The target is an HTH HARE-type domain-containing protein from Corynebacterium, possibly just one domain of it. Its site is largely helical, mixing small and hydrophobic residues with charged ones and a short loop.

Target sequence: MGWREAILTILREAGEPMAYKDIAAQIVSRGLVDAPDINPEIATHAAITGLKVDGVVAAAPRGQYQLAE

Starting 78-residue minibinder: SVAGMTPDQLEDEMFELLEKVFIRFLKEHPGVSTRDGAKVEIRAGSRHPGITTEAEAERHMRAALPEVLREEAAAANQ

All structures and binding outcomes here are computed, not measured in a lab.

## Round 1: S46Q

Problem: Binder Ser46 only grazes target Ile42. Which binds more strongly, S46Q or the starting design?

Solution: S46Q is predicted stronger and becomes the current lead. The longer glutamine hydrogen-bonds to target Asp37's backbone and rests against Ile38, so reaching the loop probably helps.

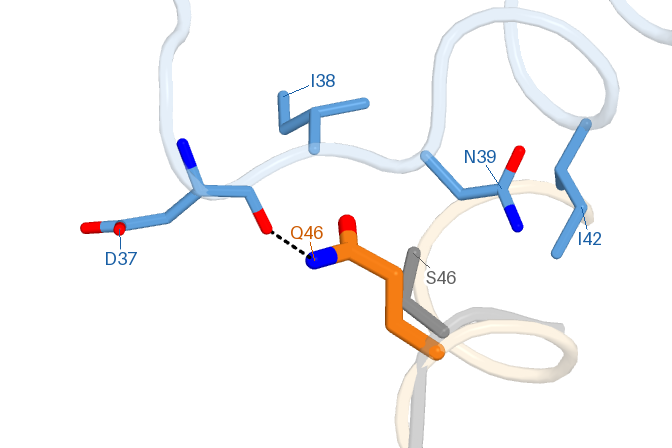
S46Q, with the old side chain gray, the new one orange, and target Asp37, Ile38, Asn39 and Ile42 blue. Here and below, any dashes link polar atoms that lie close in one sampled model; the text counts only contacts that most of the models share.

## Round 2: E11Q

Problem: Binder Glu11 salt-bridges target Lys21 but sits near the target's negative Glu41. What would E11Q do?

Solution: Little change is predicted, so the lead stays. Gln11 hydrogen-bonds to target Tyr20 and Glu41, perhaps just offsetting the lost salt bridge.

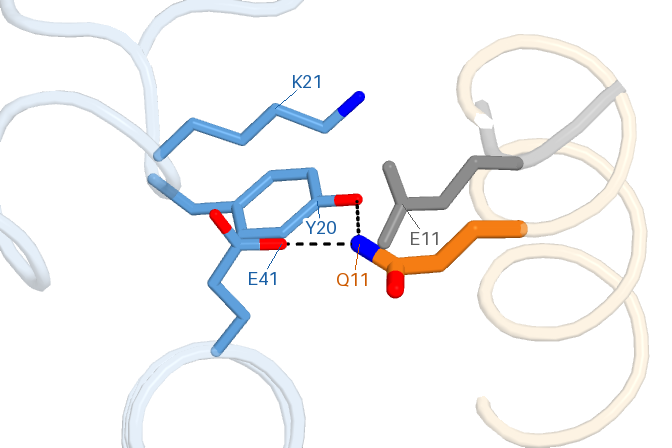
E11Q beside target Tyr20, Lys21 and Glu41.

## Round 3: E11Q and F22A

Problem: Binder Glu11 pairs with target Lys21, while binder Phe22 covers target Thr49 and Gly50. Does E11Q plus F22A diminish binding?

Solution: No, predicted binding improves, and both carry forward. Gln11 again makes its hydrogen bonds, and Ala22 hardly reaches Thr49. Since E11Q alone is neutral, removing the ring seems to matter, though the contacts don't show why.

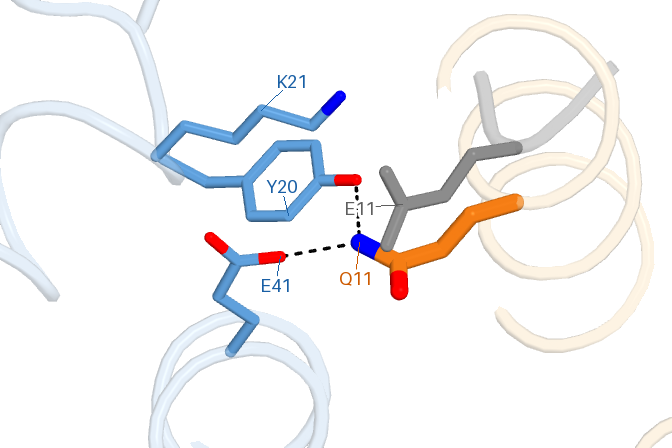
E11Q with target Tyr20, Lys21 and Glu41.

## Round 4: F15L

Problem: Binder Phe15 lies against target Tyr20, Glu41, Ile42 and His45. Claim: F15L beats the current lead. Agree?

Solution: Agree, it is predicted to bind better and is kept. Leucine retains those contacts except Glu41, suggesting that a smaller hydrophobe fits more comfortably.

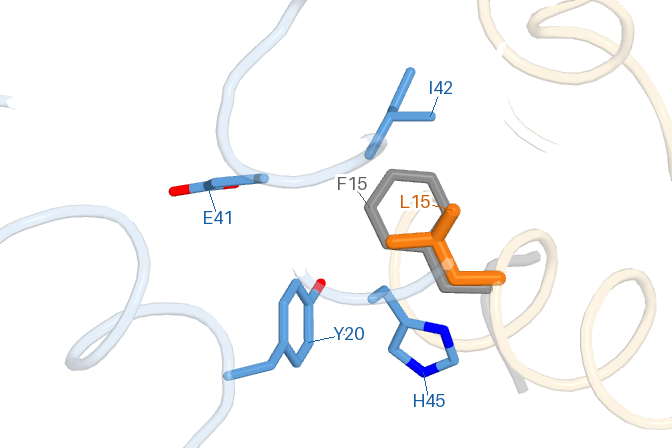
F15L among target Tyr20, Glu41, Ile42 and His45.

## Round 5: R35A and E41D

Problem: Binder Arg35 touches target Arg4 and salt-bridges Glu5. Binder Glu41 touches target Ala46 and hydrogen-bonds to Thr49. Which is stronger, R35A plus E41D or the current lead?

Solution: Neither, by prediction, so the lead stays. Ala35 just brushes Arg4, and Asp41 keeps only Ala46. Relieving repulsion between the arginines may balance the losses.

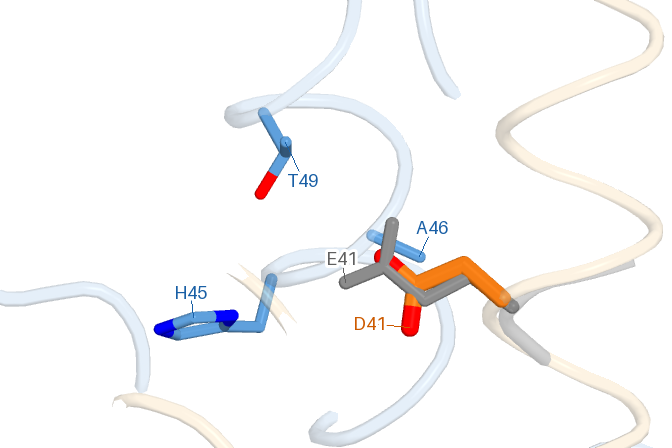
E41D near target His45, Ala46 and Thr49.

## Round 6: Q11M

Problem: Binder Gln11 hydrogen-bonds to target Tyr20 and Glu41. Suppose Q11M is introduced: what happens?

Solution: Modelled binding hardly changes, and glutamine stays. Methionine leans on target Ile42, apparently an even trade of polar for hydrophobic contact.

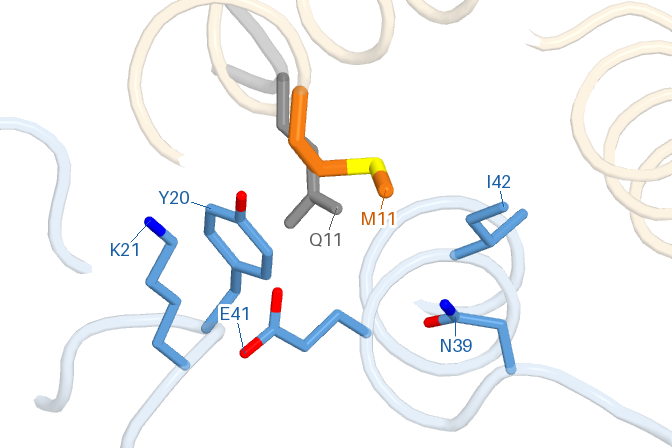
Q11M near target Tyr20, Glu41 and Ile42.

## Round 7: R35E

Problem: Binder Arg35 neighbors the target's positive Arg4 and negative Glu5. Does R35E diminish binding?

Solution: No, predicted binding is about level, and the lead stays. Glu35 touches Arg4 but loses the Glu5 salt bridge. Each charge plausibly suits one neighbor and opposes the other.

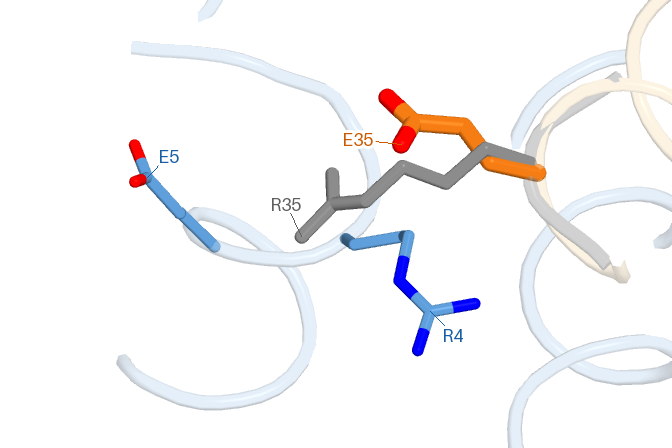
R35E beside target Arg4 and Glu5.

## Round 8: A38N

Problem: Binder Ala38, on helix 2, sits against target Ala46. Claim: A38N binds better. Agree?

Solution: Disagree, it is predicted far worse and is dropped. Asparagine loses Ala46 and only skims target Trp3 and Arg4. This spot likely cannot accommodate a larger, polar group.

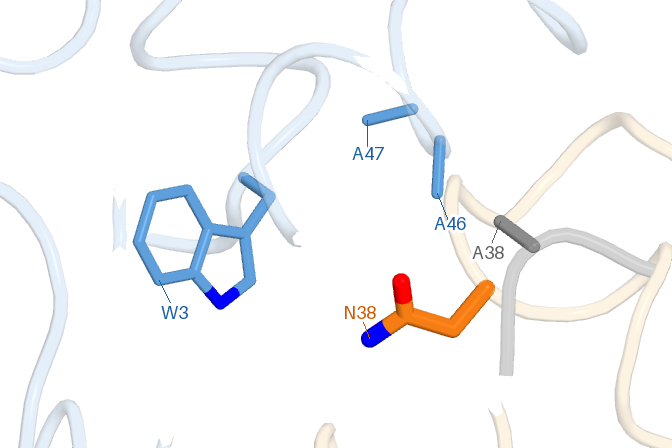
A38N near target Trp3, Ala46 and Ala47.

## Round 9: E13L

Problem: Binder Glu13, on helix 1, has no lasting target contact. Which binds more strongly, E13L or the current lead?

Solution: E13L is predicted stronger and takes the lead. Leucine makes no lasting contact either, though binder Ile42 now meets target Ile42. The benefit may be indirect.

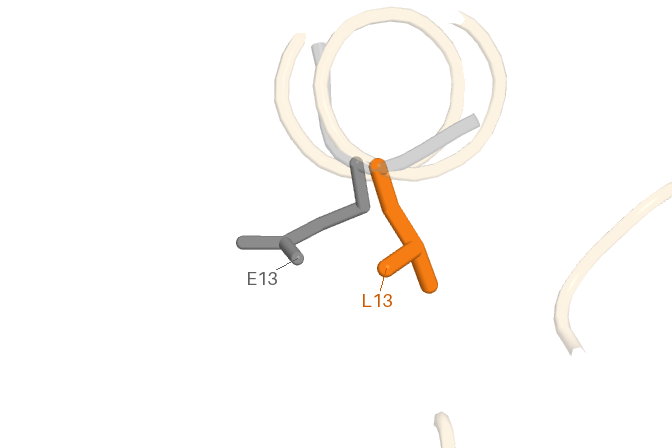
E13L, with no target residue close enough to draw.

## Round 10: T34S

Problem: Binder Thr34 hydrogen-bonds to target Arg4 and Asp54 and touches Gly50 and Val53. What would T34S do?

Solution: Little change is expected, so threonine stays. Serine loses Val53 but keeps both hydrogen bonds, suggesting that the hydroxyl matters more than the methyl.

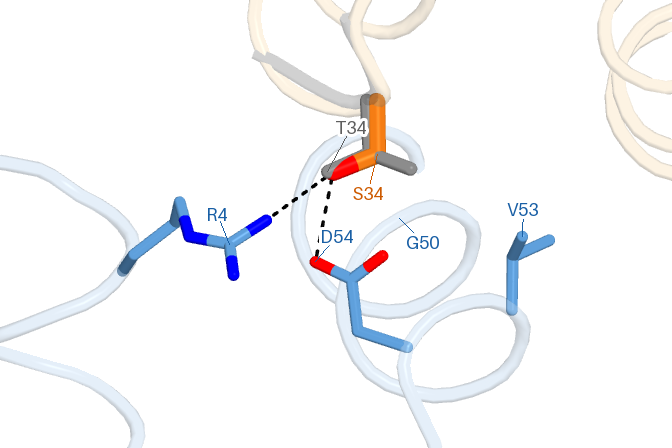
T34S among target Arg4, Gly50, Val53 and Asp54.

## Round 11: T34Y

Problem: Binder Thr34 still links target Arg4 and Asp54. Does T34Y diminish binding?

Solution: Yes, predicted binding falls sharply, and the lead stays. Tyrosine touches target Arg4 and Gly50 but makes neither hydrogen bond, probably because its ring carries the hydroxyl too far out.

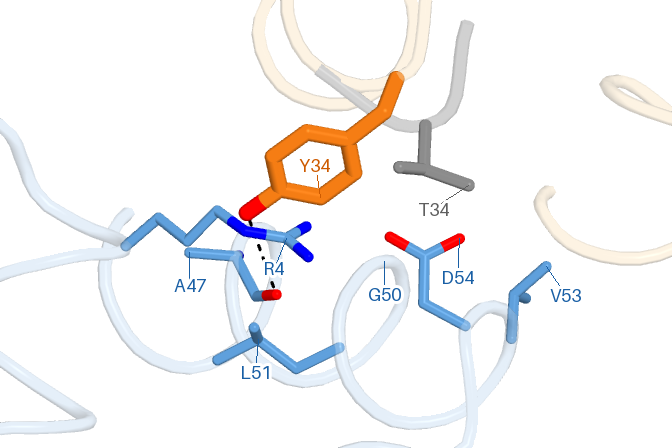
T34Y among target Arg4, Gly50, Val53 and Asp54.

## Round 12: G45P

Problem: Binder Gly45 lightly brushes target Ile42. Claim: G45P improves binding. Agree?

Solution: Disagree, it is predicted worse and is dropped. Proline contacts target Ile42, but binder Gln46 lets go of target Asp37 and Ile38. Lacking a backbone NH, proline may distort helix 2.

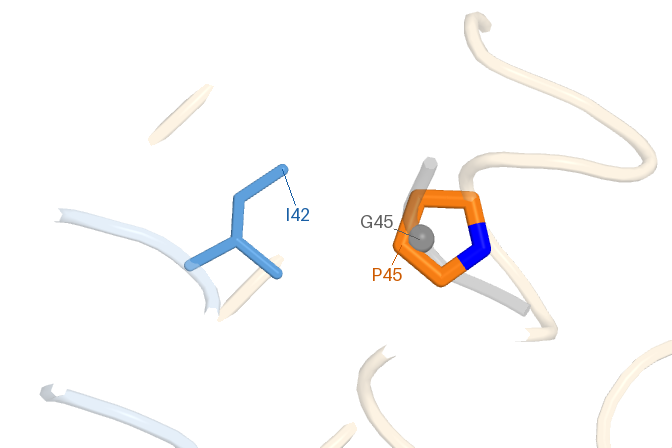
G45P beside target Ile42.

## Round 13: Q11Y

Problem: Binder Gln11 bonds with target Tyr20 and Glu41. Which is stronger, Q11Y or the current lead?

Solution: The lead is predicted stronger and stays. Tyrosine touches target Lys21, Glu41 and Ile42 and hydrogen-bonds to Asn39. However, binder Asp8 loses its Lys21 salt bridge and binder Met14 loses target Ile42, so the ring may crowd out its neighbors.

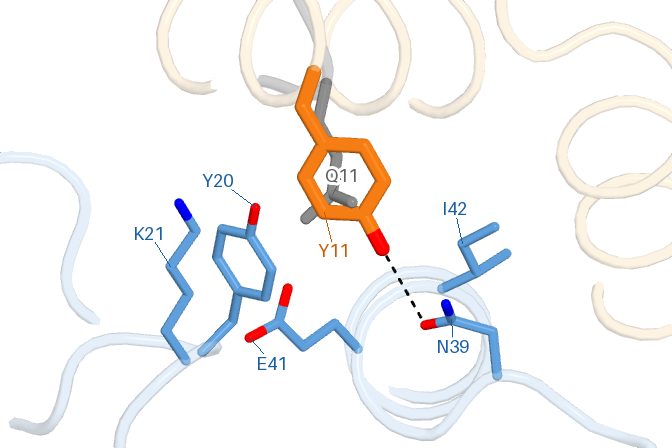
Q11Y among target Lys21, Asn39, Glu41 and Ile42.

## Round 14: Q46Y

Problem: Binder Gln46 now hydrogen-bonds to the backbone of target Asp37 and Asn39. Suppose Q46Y is introduced: what follows?

Solution: Modelled binding weakens greatly, so glutamine stays. Tyrosine merely grazes target Asp37 and Ile42, and its rigid ring presumably cannot mimic the flexible amide.

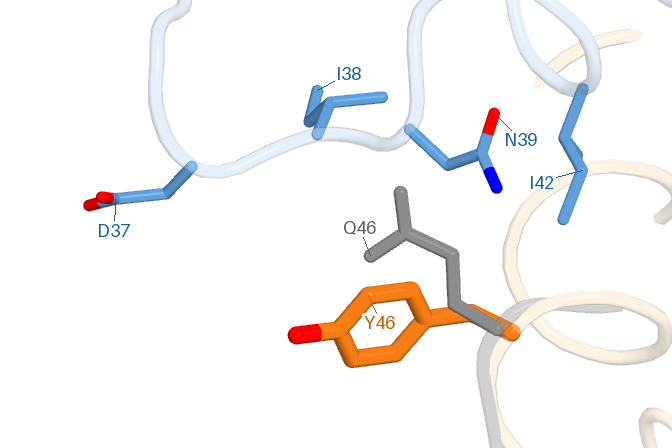
Q46Y near target Asp37, Ile38, Asn39 and Ile42.

## Round 15: T34H and I42M

Problem: Binder Thr34 bonds with target Arg4 and Asp54, while binder Ile42 covers target Ile42, Ala43 and Ala46. Does T34H plus I42M diminish binding?

Solution: Yes, the predicted loss is large, and neither is kept. His34 bonds with Asp54 but not Arg4, and Met42 touches target Ile38 and Ala43, leaving Ile42 and Ala46. Either mutation could be responsible.

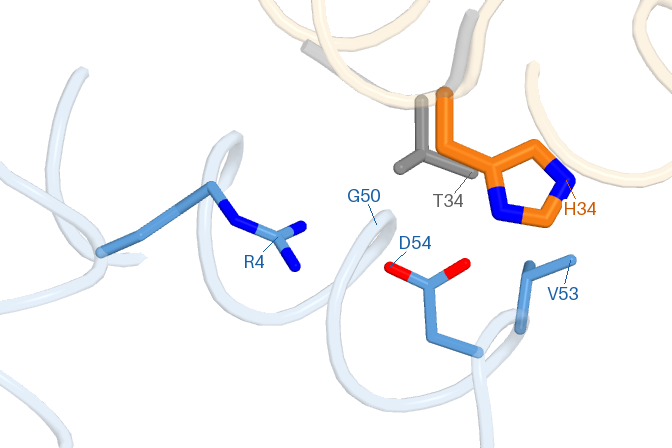
T34H among target Arg4, Gly50, Val53 and Asp54.

## Round 16: L15M and I23M

Problem: Binder Leu15 nestles against target Tyr20, Ile42 and His45, while binder Ile23 skims target Thr49 and Val53. Claim: L15M plus I23M binds better. Agree?

Solution: Disagree, the pair is predicted far worse and is dropped. Met15 keeps the same partners, Met23 rests on Val53, and binder Arg35 loses its salt bridge to target Glu5. These contacts neither explain so large a loss nor single out a mutation.

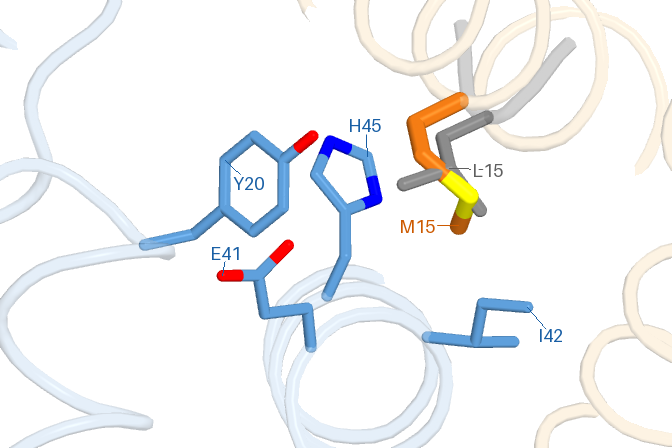
L15M among target Tyr20, Glu41, Ile42 and His45.

## What this target wants

The best design carries E11Q, E13L, F15L, F22A and S46Q, and is predicted to bind far better than the start.

Final sequence: SVAGMTPDQLQDLMLELLEKVAIRFLKEHPGVSTRDGAKVEIRAGQRHPGITTEAEAERHMRAALPEVLREEAAAANQ

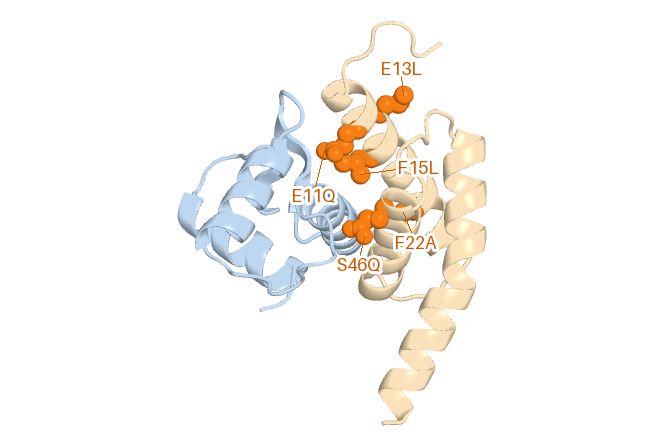
The final complex, with the target pale blue, the binder pale orange, and side chains that differ from the start as orange spheres.

On binder helix 2, the predictions favor a small hydroxyl side chain at 34 for target Arg4 and Asp54, alanine at 38 against target Ala46, and glutamine at 46 to reach the target loop's backbone. Binder Ile42 adds hydrophobic contact, though it is never mutated alone. Position 35 tolerates either charge.

On helix 1, they favor leucine at 15 against target Tyr20, Ile42 and His45, and accept glutamine or methionine at 11. Leucine at 13 and alanine at 22, the latter alongside Gln11, are favored for less obvious reasons.

The predictions argue against tyrosine at binder positions 11, 34 and 46, asparagine at 38, proline at 45, and the pairs T34H with I42M and L15M with I23M.